A nanobody against a mycobacterial-order receiver domain

A tyrosine sits on a helix of our target, beside an arginine and across from a helix bearing leucines and a glutamate. That surface is our binding site, on a cyclic-phosphate processing receiver domain-containing protein from Mycobacteriales. Every structure and every change in binding here comes from a computer model judging predicted interfaces, with nothing measured.

Here is the target: MAPDVVGNRLKFSGRSAPVPVLSPPMKLFVDDLRDPPDTTWTVVRTSAEALEILRSGVLVTDLSLDHDLGGDDTSRPVVLYLAEYGGWPAIVRVHSANPVGIEWLTGMVERYGPGVSR

And here is the starting nanobody: QVQLQESGGGLVQAGGSLRLSCAASRSIDDFFAVNWYRQPPGMQRELVATIFGSGRLKYADSVKGRFTISRDRARNTVYLQMNSLKPEDTGVYYCNAEEVSGSGLEGTEYWGQGTQVTVSS

Backbone model:
Amino acid sequence: MAPDVVGNRLKFSGRSAPVPVLSPPMKLFVDDLRDPPDTTWTVVRTSAEALEILRSGVLVTDLSLDHDLGGDDTSRPVVLYLAEYGGWPAIVRVHSANPVGIEWLTGMVERYGPGVSR
Amino acid sequence: QVQLQESGGGLVQAGGSLRLSCAASRSIDDFFAVNWYRQPPGMQRELVATIFGSGRLKYADSVKGRFTISRDRARNTVYLQMNSLKPEDTGVYYCNAEEVSGSGLEGTEYWGQGTQVTVSS
């Protein structure tokens, strides 16, 4: 921790005005039914909820996608948004059991995004 | 079905320019995106540039400032203007169109046959 201020990374060039208020980076799990593998993930249950977070400017480092989200909802709008507007999480995973959905999501993330992580 | 026909490839010396064309057999307003890919010799295809239906543009870092994607809706044609060409830009350039119909349940992509670009040093 830096000495000039209370134990934080501090008095370097570029730190003066726009030090953001840090939130922990978010790991976002998109699934209407299943819970994530551990409590480090934030869960959303719909494409609309996922989009609200992604549009908010919160830093999302990990995104894990189910395809089917109940009723007519899917995670496809999430991926279409990221393909066009950017802001891809550095790590994207697909955790669906739907083989057509897996192929579609993976294709989009490979074409426009960082590729799918294992 | 959609046909995509690329043209404009050829041999050019480093520092030169080429303009590639991708003529579509259907309105380009129907696509989510029209892309240019390239496949360098012995390597996998890589995305070079995208024009989205909205008009937003994206470029691979390796071509920013040198390549410009554009479209002519009246001719159903997407262009790639390639300036300041380097030997590493050598490859087969493919036009690709991505269609997302309805609620996105029937995504379909279309590929052209490719046009060779060779940049000599």
């Amino acid at each position: 921790m830096a000495p000039d201020v209370v134990g934080n990374r501090l008095k370097f060039s570029g730190r003066s005005a726009p030090v953001p208020v840090l939130s922990p980076p978010m790991k976002l799990f998109v699934d209407d039914l299943r819970d994530p593998p551990d409590t480090t993930w934030t869960v959303v249950r719909t494409s609309a909820e996922a989009l609200e977070i992604l549009r908010s400017g919160v830093l999302v480092t990990d995104l894990s996608l189910d395809h089917d989200l109940g009723g007519d909802d899917t995670s496809r709008p999430v991926v279409l948004y990221l393909a066009e507007y950017g802001g891809w999480p550095a790590i994207v995973r697909v955790h669906s059991a739907n083989p057509v959905g897996i192929e579609w999501l993976t294709g989009m993330v490979e074409r426009y995004g960082p590729g799918v992580s294992r | 079905q959609v046909q995509l026909q690329e043209s404009g490839g050829g041999l050019v010396q480093a520092g030169g320019s080429l303009r590639l064309s991708c003529a579509a057999s259907r309105s380009i307003d129907d696509f989510f995106a029209v892309n240019w890919y390239r496949q360098p010799p012995g390597m996998q295809r890589e995305l070079v540039a995208t024009i989205f239906g909205s008009g937003r543009l994206k470029y691979a870092d390796s071509v920013k400032g040198r390549f410009t994607i554009s479209r002519d809706r009246a001719r159903n044609t997407v262009y790639l203007q390639m300036n300041s060409l380097k030997p590493e830009d050598t490859g087969v350039y493919y036009c690709n169109a991505e269609e997302v119909s309805g609620s996105g349940l029937e995504g379909t992509e279309y590929w052209g046959q490719g046009t060779q670009v060779t940049v000599s040093s």

Numbering runs sequentially along each chain. Substitutions are always in the nanobody, and the residues they contact are the target's. Each mutant is compared with the parent sequence, the best design so far.

We begin in CDR3 with Gly104Thr/Glu109Asp. The glycine's backbone hydrogen-bonds to Arg76, and the glutamate forms a salt bridge with Arg111. The predicted call: no real difference, so the parent stays. Threonine finds no steady partner, while the shorter aspartate keeps the bridge, suggesting either acid can serve.

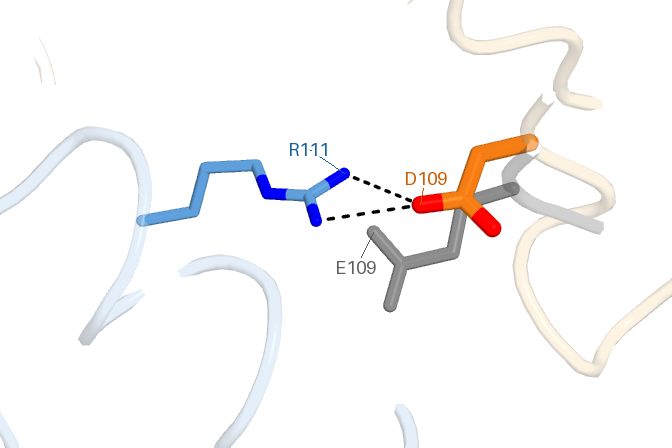
Glu109Asp beside Arg111, with the old side chain gray, the new one orange and the target blue. Each close-up shows one of several predicted models, with close polar atoms joined by dashes; the text counts only contacts that most of the models share.

Gly102Ala/Gly104Ser/Glu109Asp changes those same positions, plus a CDR3 glycine with no steady contact. The predicted interaction benefits, and this becomes the parent sequence. Ala102 rests against Pro77 and Ser104 keeps the backbone bond to Arg76, though Asp109 makes no steady contact here. Replacing two glycines may stiffen the loop.

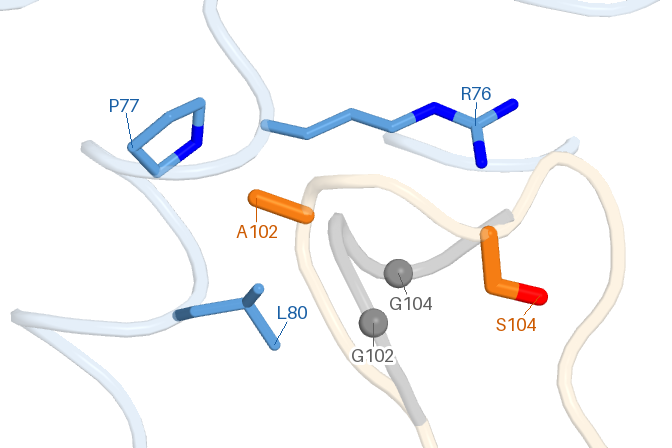
Gly102Ala/Gly104Ser near Arg76, Pro77 and Leu80, with the old binder overlaid.

Now CDR2, with Phe52Trp/Ser54Asn/Lys58Asn. Phe52 lies against Ala83, Glu84 and Tyr112, Ser54 hydrogen-bonds to Glu84 and touches Tyr85, and Lys58 leans on Tyr112. Here's the takeaway: predicted binding deteriorates sharply. Tryptophan keeps its neighbors and adds a hydrogen bond, but Asn54 loses Tyr85, and both Asn58 and the binder's Phe32 lose Tyr112. Thinner packing may be responsible.

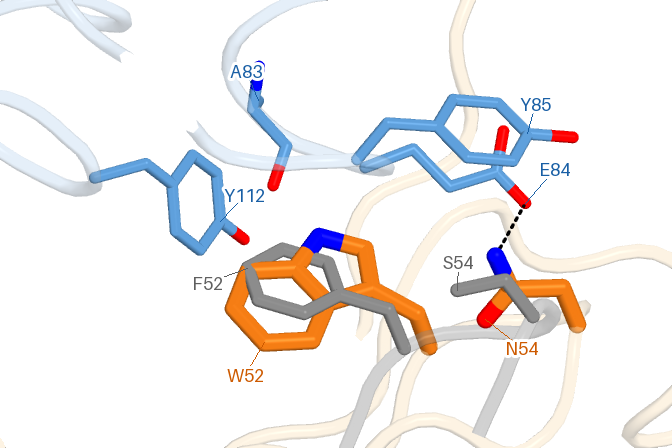
Phe52Trp/Ser54Asn with Ala83, Glu84, Tyr85 and Tyr112.

Ser54Thr/Ser101Asp/Ala102Gly alters that same serine, a CDR3 serine grazing Leu80, and the alanine on Pro77. The model's call: worse. Thr54 still bonds to Glu84 but gives up the backbone bonds and Tyr85, Asp101 has no steady partner, and Gly102 leaves Pro77. Either loop could account for the loss.

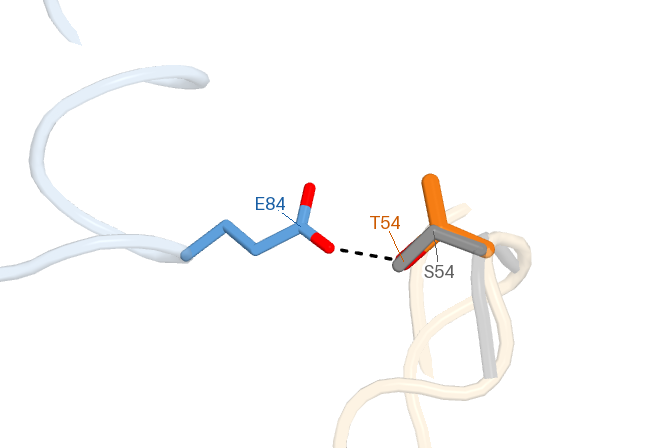
Ser54Thr beside Glu84, with the old binder overlaid.

Ser54Trp/Arg56Tyr pairs position 54 with an arginine that bonds to the backbone of Ala83 and Glu84 and lies along Tyr85 and Gly86. The predicted interaction suffers badly. The model cannot place this mutant reliably. Two aromatic rings probably make poor replacements for the hydrogen bonding at this helix end.

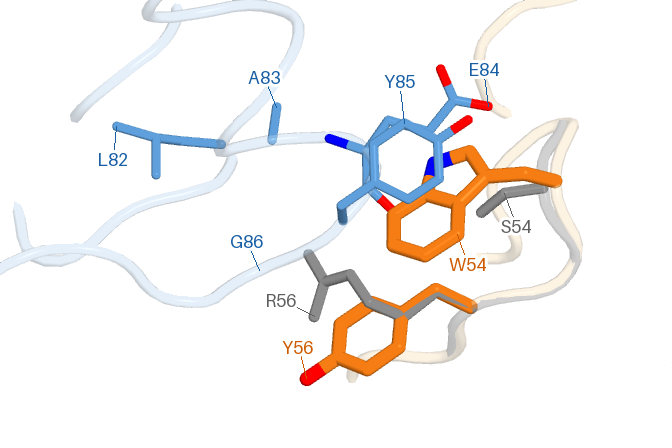
Ser54Trp/Arg56Tyr on the parent's pose, near target residues Leu82 through Gly86.

In Thr50Val/Phe52Arg, both original CDR2 residues touch Tyr112, with the phenylalanine also covering Ala83 and Glu84. The takeaway: predicted binding deteriorates severely. Again no dependable pose emerges. Putting a charge where a ring was packed is a plausible cause, though valine may contribute.

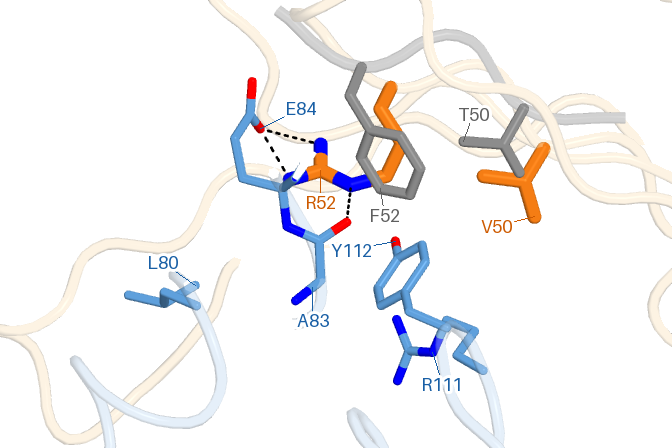
Thr50Val/Phe52Arg near Ala83, Glu84 and Tyr112.

Consider Phe32Leu/Ser54Arg/Val100Lys. Phe32, in CDR1, spans Leu80, Ala83, Glu84, Met108 and Tyr112, Ser54 holds Glu84, and Val100, in CDR3, meets Leu80 and Trp104. The computed call: about the same, and we keep the parent. Leu32 retains only Ala83 and Glu84, Arg54 packs without the serine's hydrogen bonds, and Lys100 hardly engages. The contacts don't explain this tolerance.

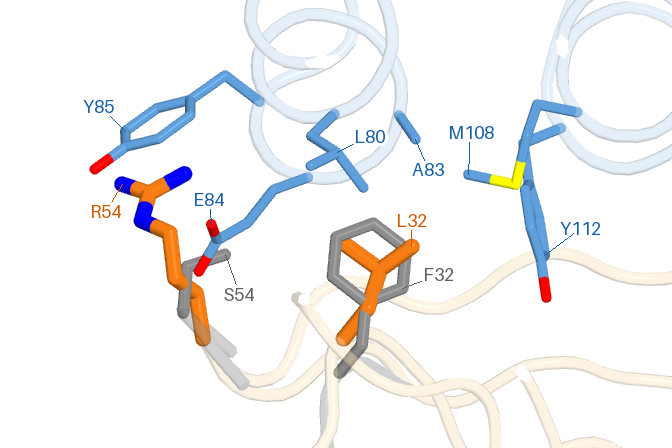
Phe32Leu/Ser54Arg near Leu80, Ala83, Glu84, Tyr85 and Tyr112.

Ala33Thr/Phe52Tyr modestly enlarges two residues that touch Tyr112, one in CDR1 and one in CDR2. The modelled interaction suffers greatly. The nanobody shifts, both positions lose Tyr112, and so does the hydrogen bond from the binder's Asn35. Space around that target ring seems tight.

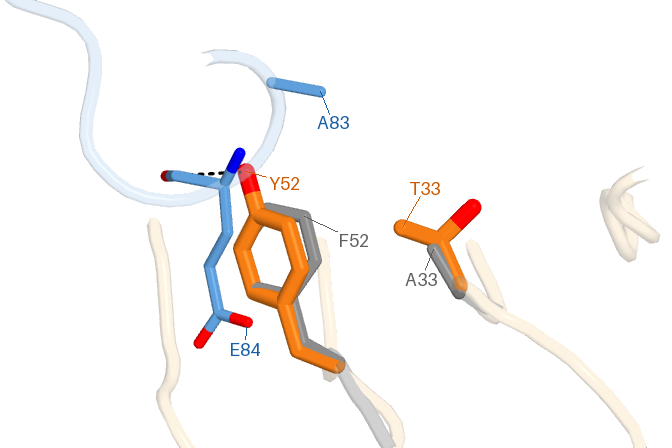
Ala33Thr/Phe52Tyr near Ala83 and Glu84, with the old binder overlaid.

Next comes Ala33Phe/Gly53Tyr/Glu98Trp. Ala33 sits against Tyr112, Gly53 in CDR2 brushes Glu84, and Glu98 in CDR3 pairs with Arg111 and bonds to Tyr112. Our takeaway: expected binding deteriorates steeply. No convincing complex is found, perhaps because three large rings overcrowd the interface.

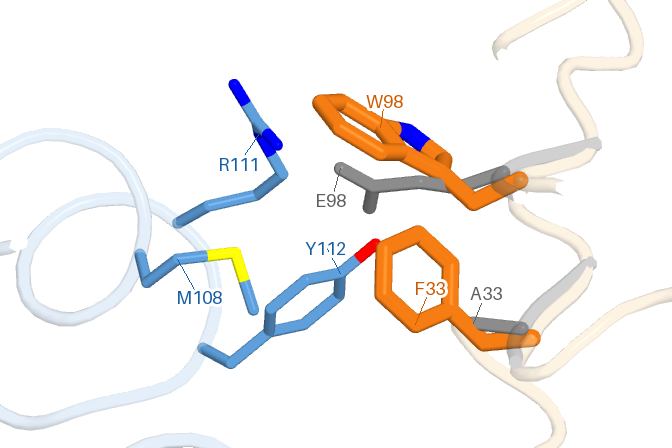
Ala33Phe/Glu98Trp on the parent's pose, near Met108, Arg111 and Tyr112.

Gly53Arg/Glu98Leu revisits that glycine by Glu84 and that glutamate on Arg111 and Tyr112. The predicted call: far better, and we have a new parent. Arg53 only skims Glu84, while Leu98 settles against Met108. Elsewhere, the binder's Asn96 bonds to Arg111 and its Leu105 lies against Arg76 and Pro77. A nonpolar side chain may suit the methionine better than a partly buried acid, but the two substitutions aren't separated.

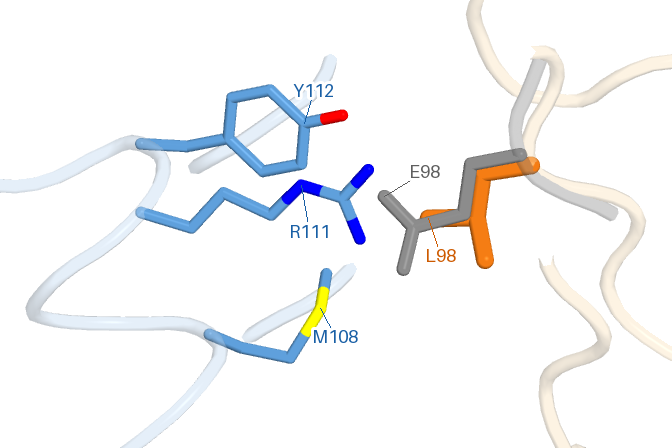
Glu98Leu with Met108, Arg111 and Tyr112.

Take Asp30Gly/Phe32Leu/Gly107Ser. Asp30 in CDR1 has no steady contact, Phe32 now covers Leu80, Ala83 and Glu84, and Gly107 in CDR3 grazes Trp104. The predicted interaction benefits, so all three are carried forward. Gly30 remains unengaged and Leu32 touches only Glu84, but Ser107 hydrogen-bonds to Trp104 and the binder's Leu98 reaches Tyr112. The new bond and closer seating may both help.

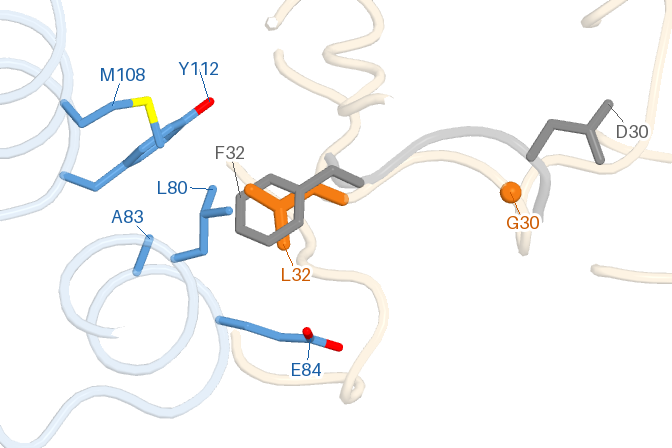
Asp30Gly/Phe32Leu near Leu80, Ala83 and Glu84.

With Asn35His/Arg56Gln/Leu98Glu, we change CDR1's hydrogen-bond partner for Tyr112, the arginine at the helix end, and the leucine on Met108 and Tyr112. Here's the takeaway: computed binding deteriorates heavily. His35 and Gln56 preserve the hydrogen bonds, and Glu98 regains Arg111, but packing against Tyr85, Gly86 and Met108 disappears. A salt bridge apparently cannot make up for that.

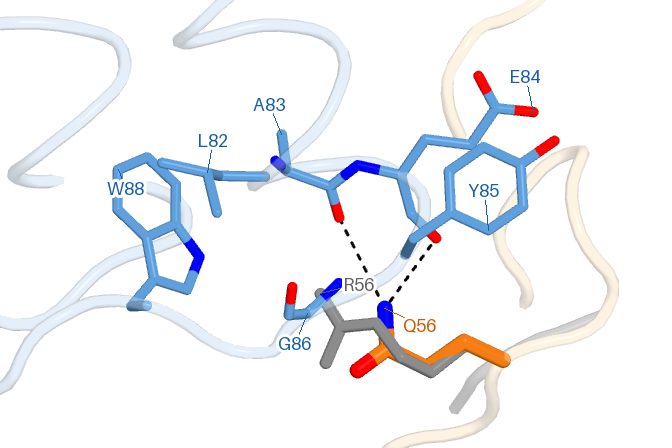
Arg56Gln near Ala83, Glu84, Tyr85 and Gly86.

Leu32Phe/Ser104Gly restores two starting residues, replacing a leucine on Glu84 and a serine that now lacks a steady partner. The model's call: worse. Phenylalanine recovers Leu80 and Ala83, yet the binder's Asn96 loses Arg111 and its Leu105 stops packing against Arg76. The larger ring or a looser loop might unsettle CDR3.

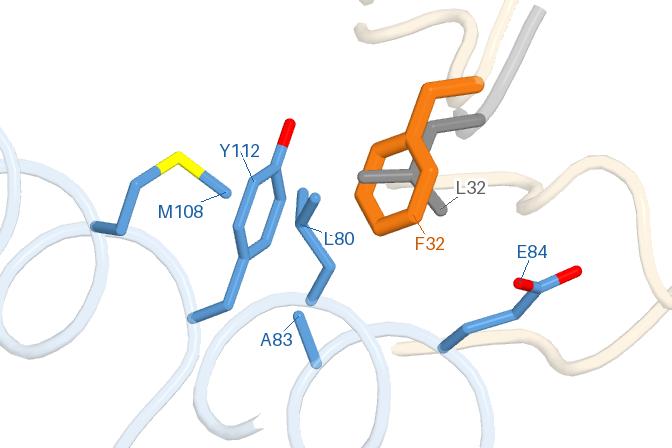
Leu32Phe near Leu80, Ala83 and Glu84.

In Thr50Gln/Asn96Tyr/Leu105Gln, the threonine touches Tyr112, the asparagine bonds to Arg111, and the leucine lies on Arg76 and Pro77, with a backbone bond to the former. The predicted interaction suffers considerably. Gln50 and Tyr96 keep their partners, while Gln105 trades Arg76 for hydrogen bonds to Asp73 and Thr74. Such bonds compete with water and may be worth less than leucine's packing.

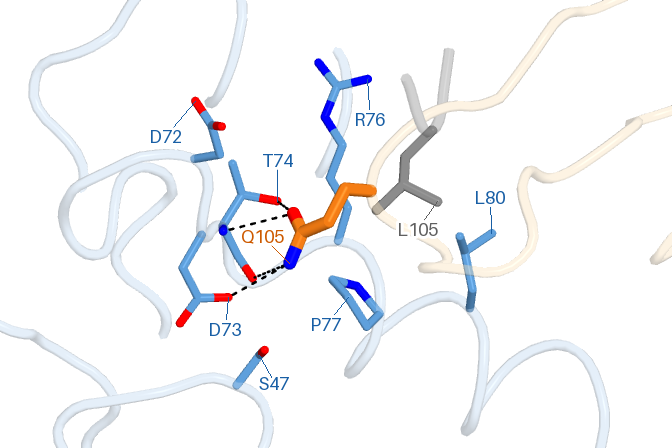
Leu105Gln with Asp73, Thr74, Arg76 and Pro77.

Leu105Thr/Asp109Glu changes that leucine together with the aspartate, which in this parent pairs with Arg111. The takeaway: predicted binding deteriorates. Glu109 keeps the bridge, but Thr105 scarcely reaches the target and the binder's Glu106 loses its salt bridge to Arg76. Since the acids looked interchangeable earlier, losing leucine is the likelier cause.

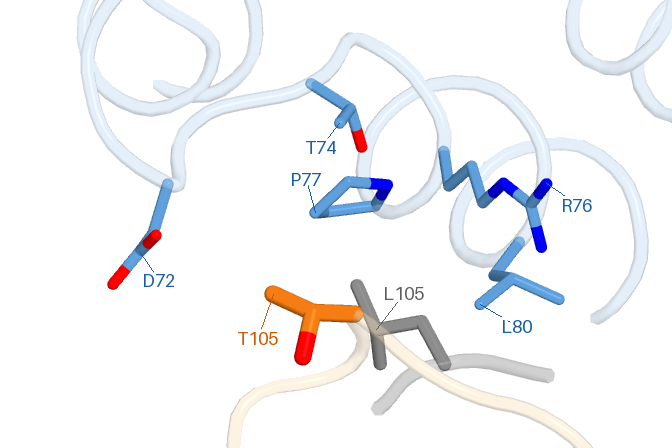
Leu105Thr near Asp72, Arg76 and Pro77.

Now Asn35Gln/Leu98Arg/Glu106Asp, where the asparagine bonds to Tyr112, the leucine covers Met108 and Tyr112, and the glutamate pairs with Arg76. The computed call: worse. Asp106 holds its bridge, but Gln35 switches to Arg111, and Arg98 brings its positive charge close to that same arginine. Repulsion and the lost tyrosine bond are both plausible costs.

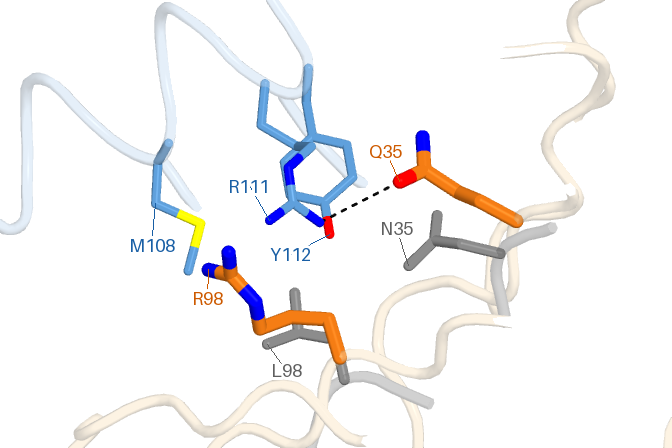
Asn35Gln/Leu98Arg with Met108, Arg111 and Tyr112.

Ser54Ala/Leu98Ile/Ser107Ala removes hydroxyls from the serines at Glu84 and Trp104, and reshapes the leucine on Met108 and Tyr112. The modelled interaction suffers. Ala54 keeps its packing and one backbone bond, Ala107 loses the bond to Trp104, and Ile98 makes only glancing contact. Shape, as well as greasiness, seems to matter at 98.

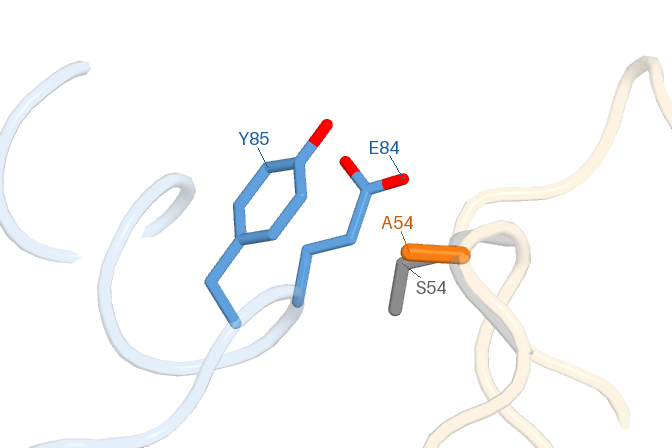
Ser54Ala with Glu84 and Tyr85.

Ala33Phe/Asp109Trp replaces an alanine just brushing Tyr112 and the aspartate paired with Arg111. Here's the takeaway: predicted binding deteriorates drastically. The model offers no trustworthy pose. Crowding at 33 would fit the earlier mutants, though a salt bridge is removed too.

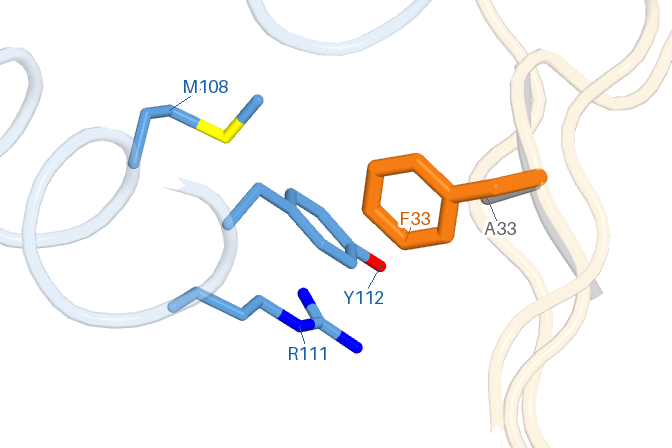
Ala33Phe on the parent's pose, near Met108, Arg111 and Tyr112.

The best design overall therefore combines Gly102Ala/Gly104Ser/Glu109Asp, Gly53Arg/Glu98Leu and Asp30Gly/Phe32Leu/Gly107Ser. It is predicted to bind far better than the start, with a confidently modelled interface.

Its sequence is: QVQLQESGGGLVQAGGSLRLSCAASRSIDGFLAVNWYRQPPGMQRELVATIFRSGRLKYADSVKGRFTISRDRARNTVYLQMNSLKPEDTGVYYCNALEVSASSLESTDYWGQGTQVTVSS

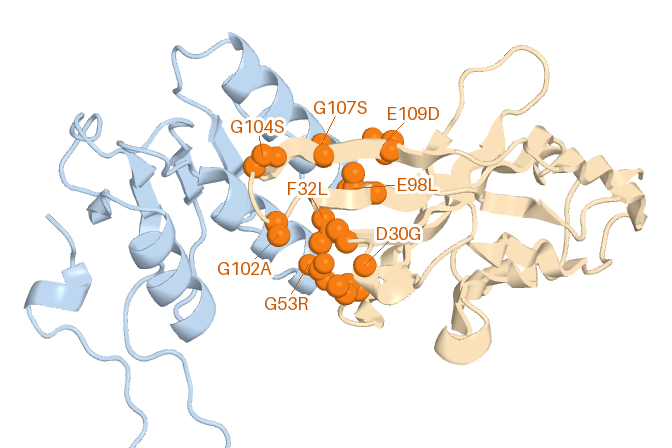
The final complex, with the target pale blue, the binder pale orange and side chains that differ from the start as orange spheres.

So what does this target want? Remembering that substitutions always came in groups, the predictions favor enclosing its Tyr112 with the binder's Asn35, Thr50, Phe52 and Lys58, and with a leucine at 98 that also covers Met108. Around the target's Glu84, they favor arginine at 53 for a salt bridge, serine at 54 and arginine at 56 for hydrogen bonds, and leucine at 32. The target's Arg111 takes hydrogen bonds from framework Tyr37 and from Asn96, plus an acid at 109. Its Arg76 and Pro77 suit leucine at 105 with an acid at 106, and its Trp104 suits serine at 107.

The predictions disfavor enlarging Ala33, replacing Phe52, putting charge or a different shape at 98, and making 105 polar. They also warn against trading snug packing for extra polar contacts.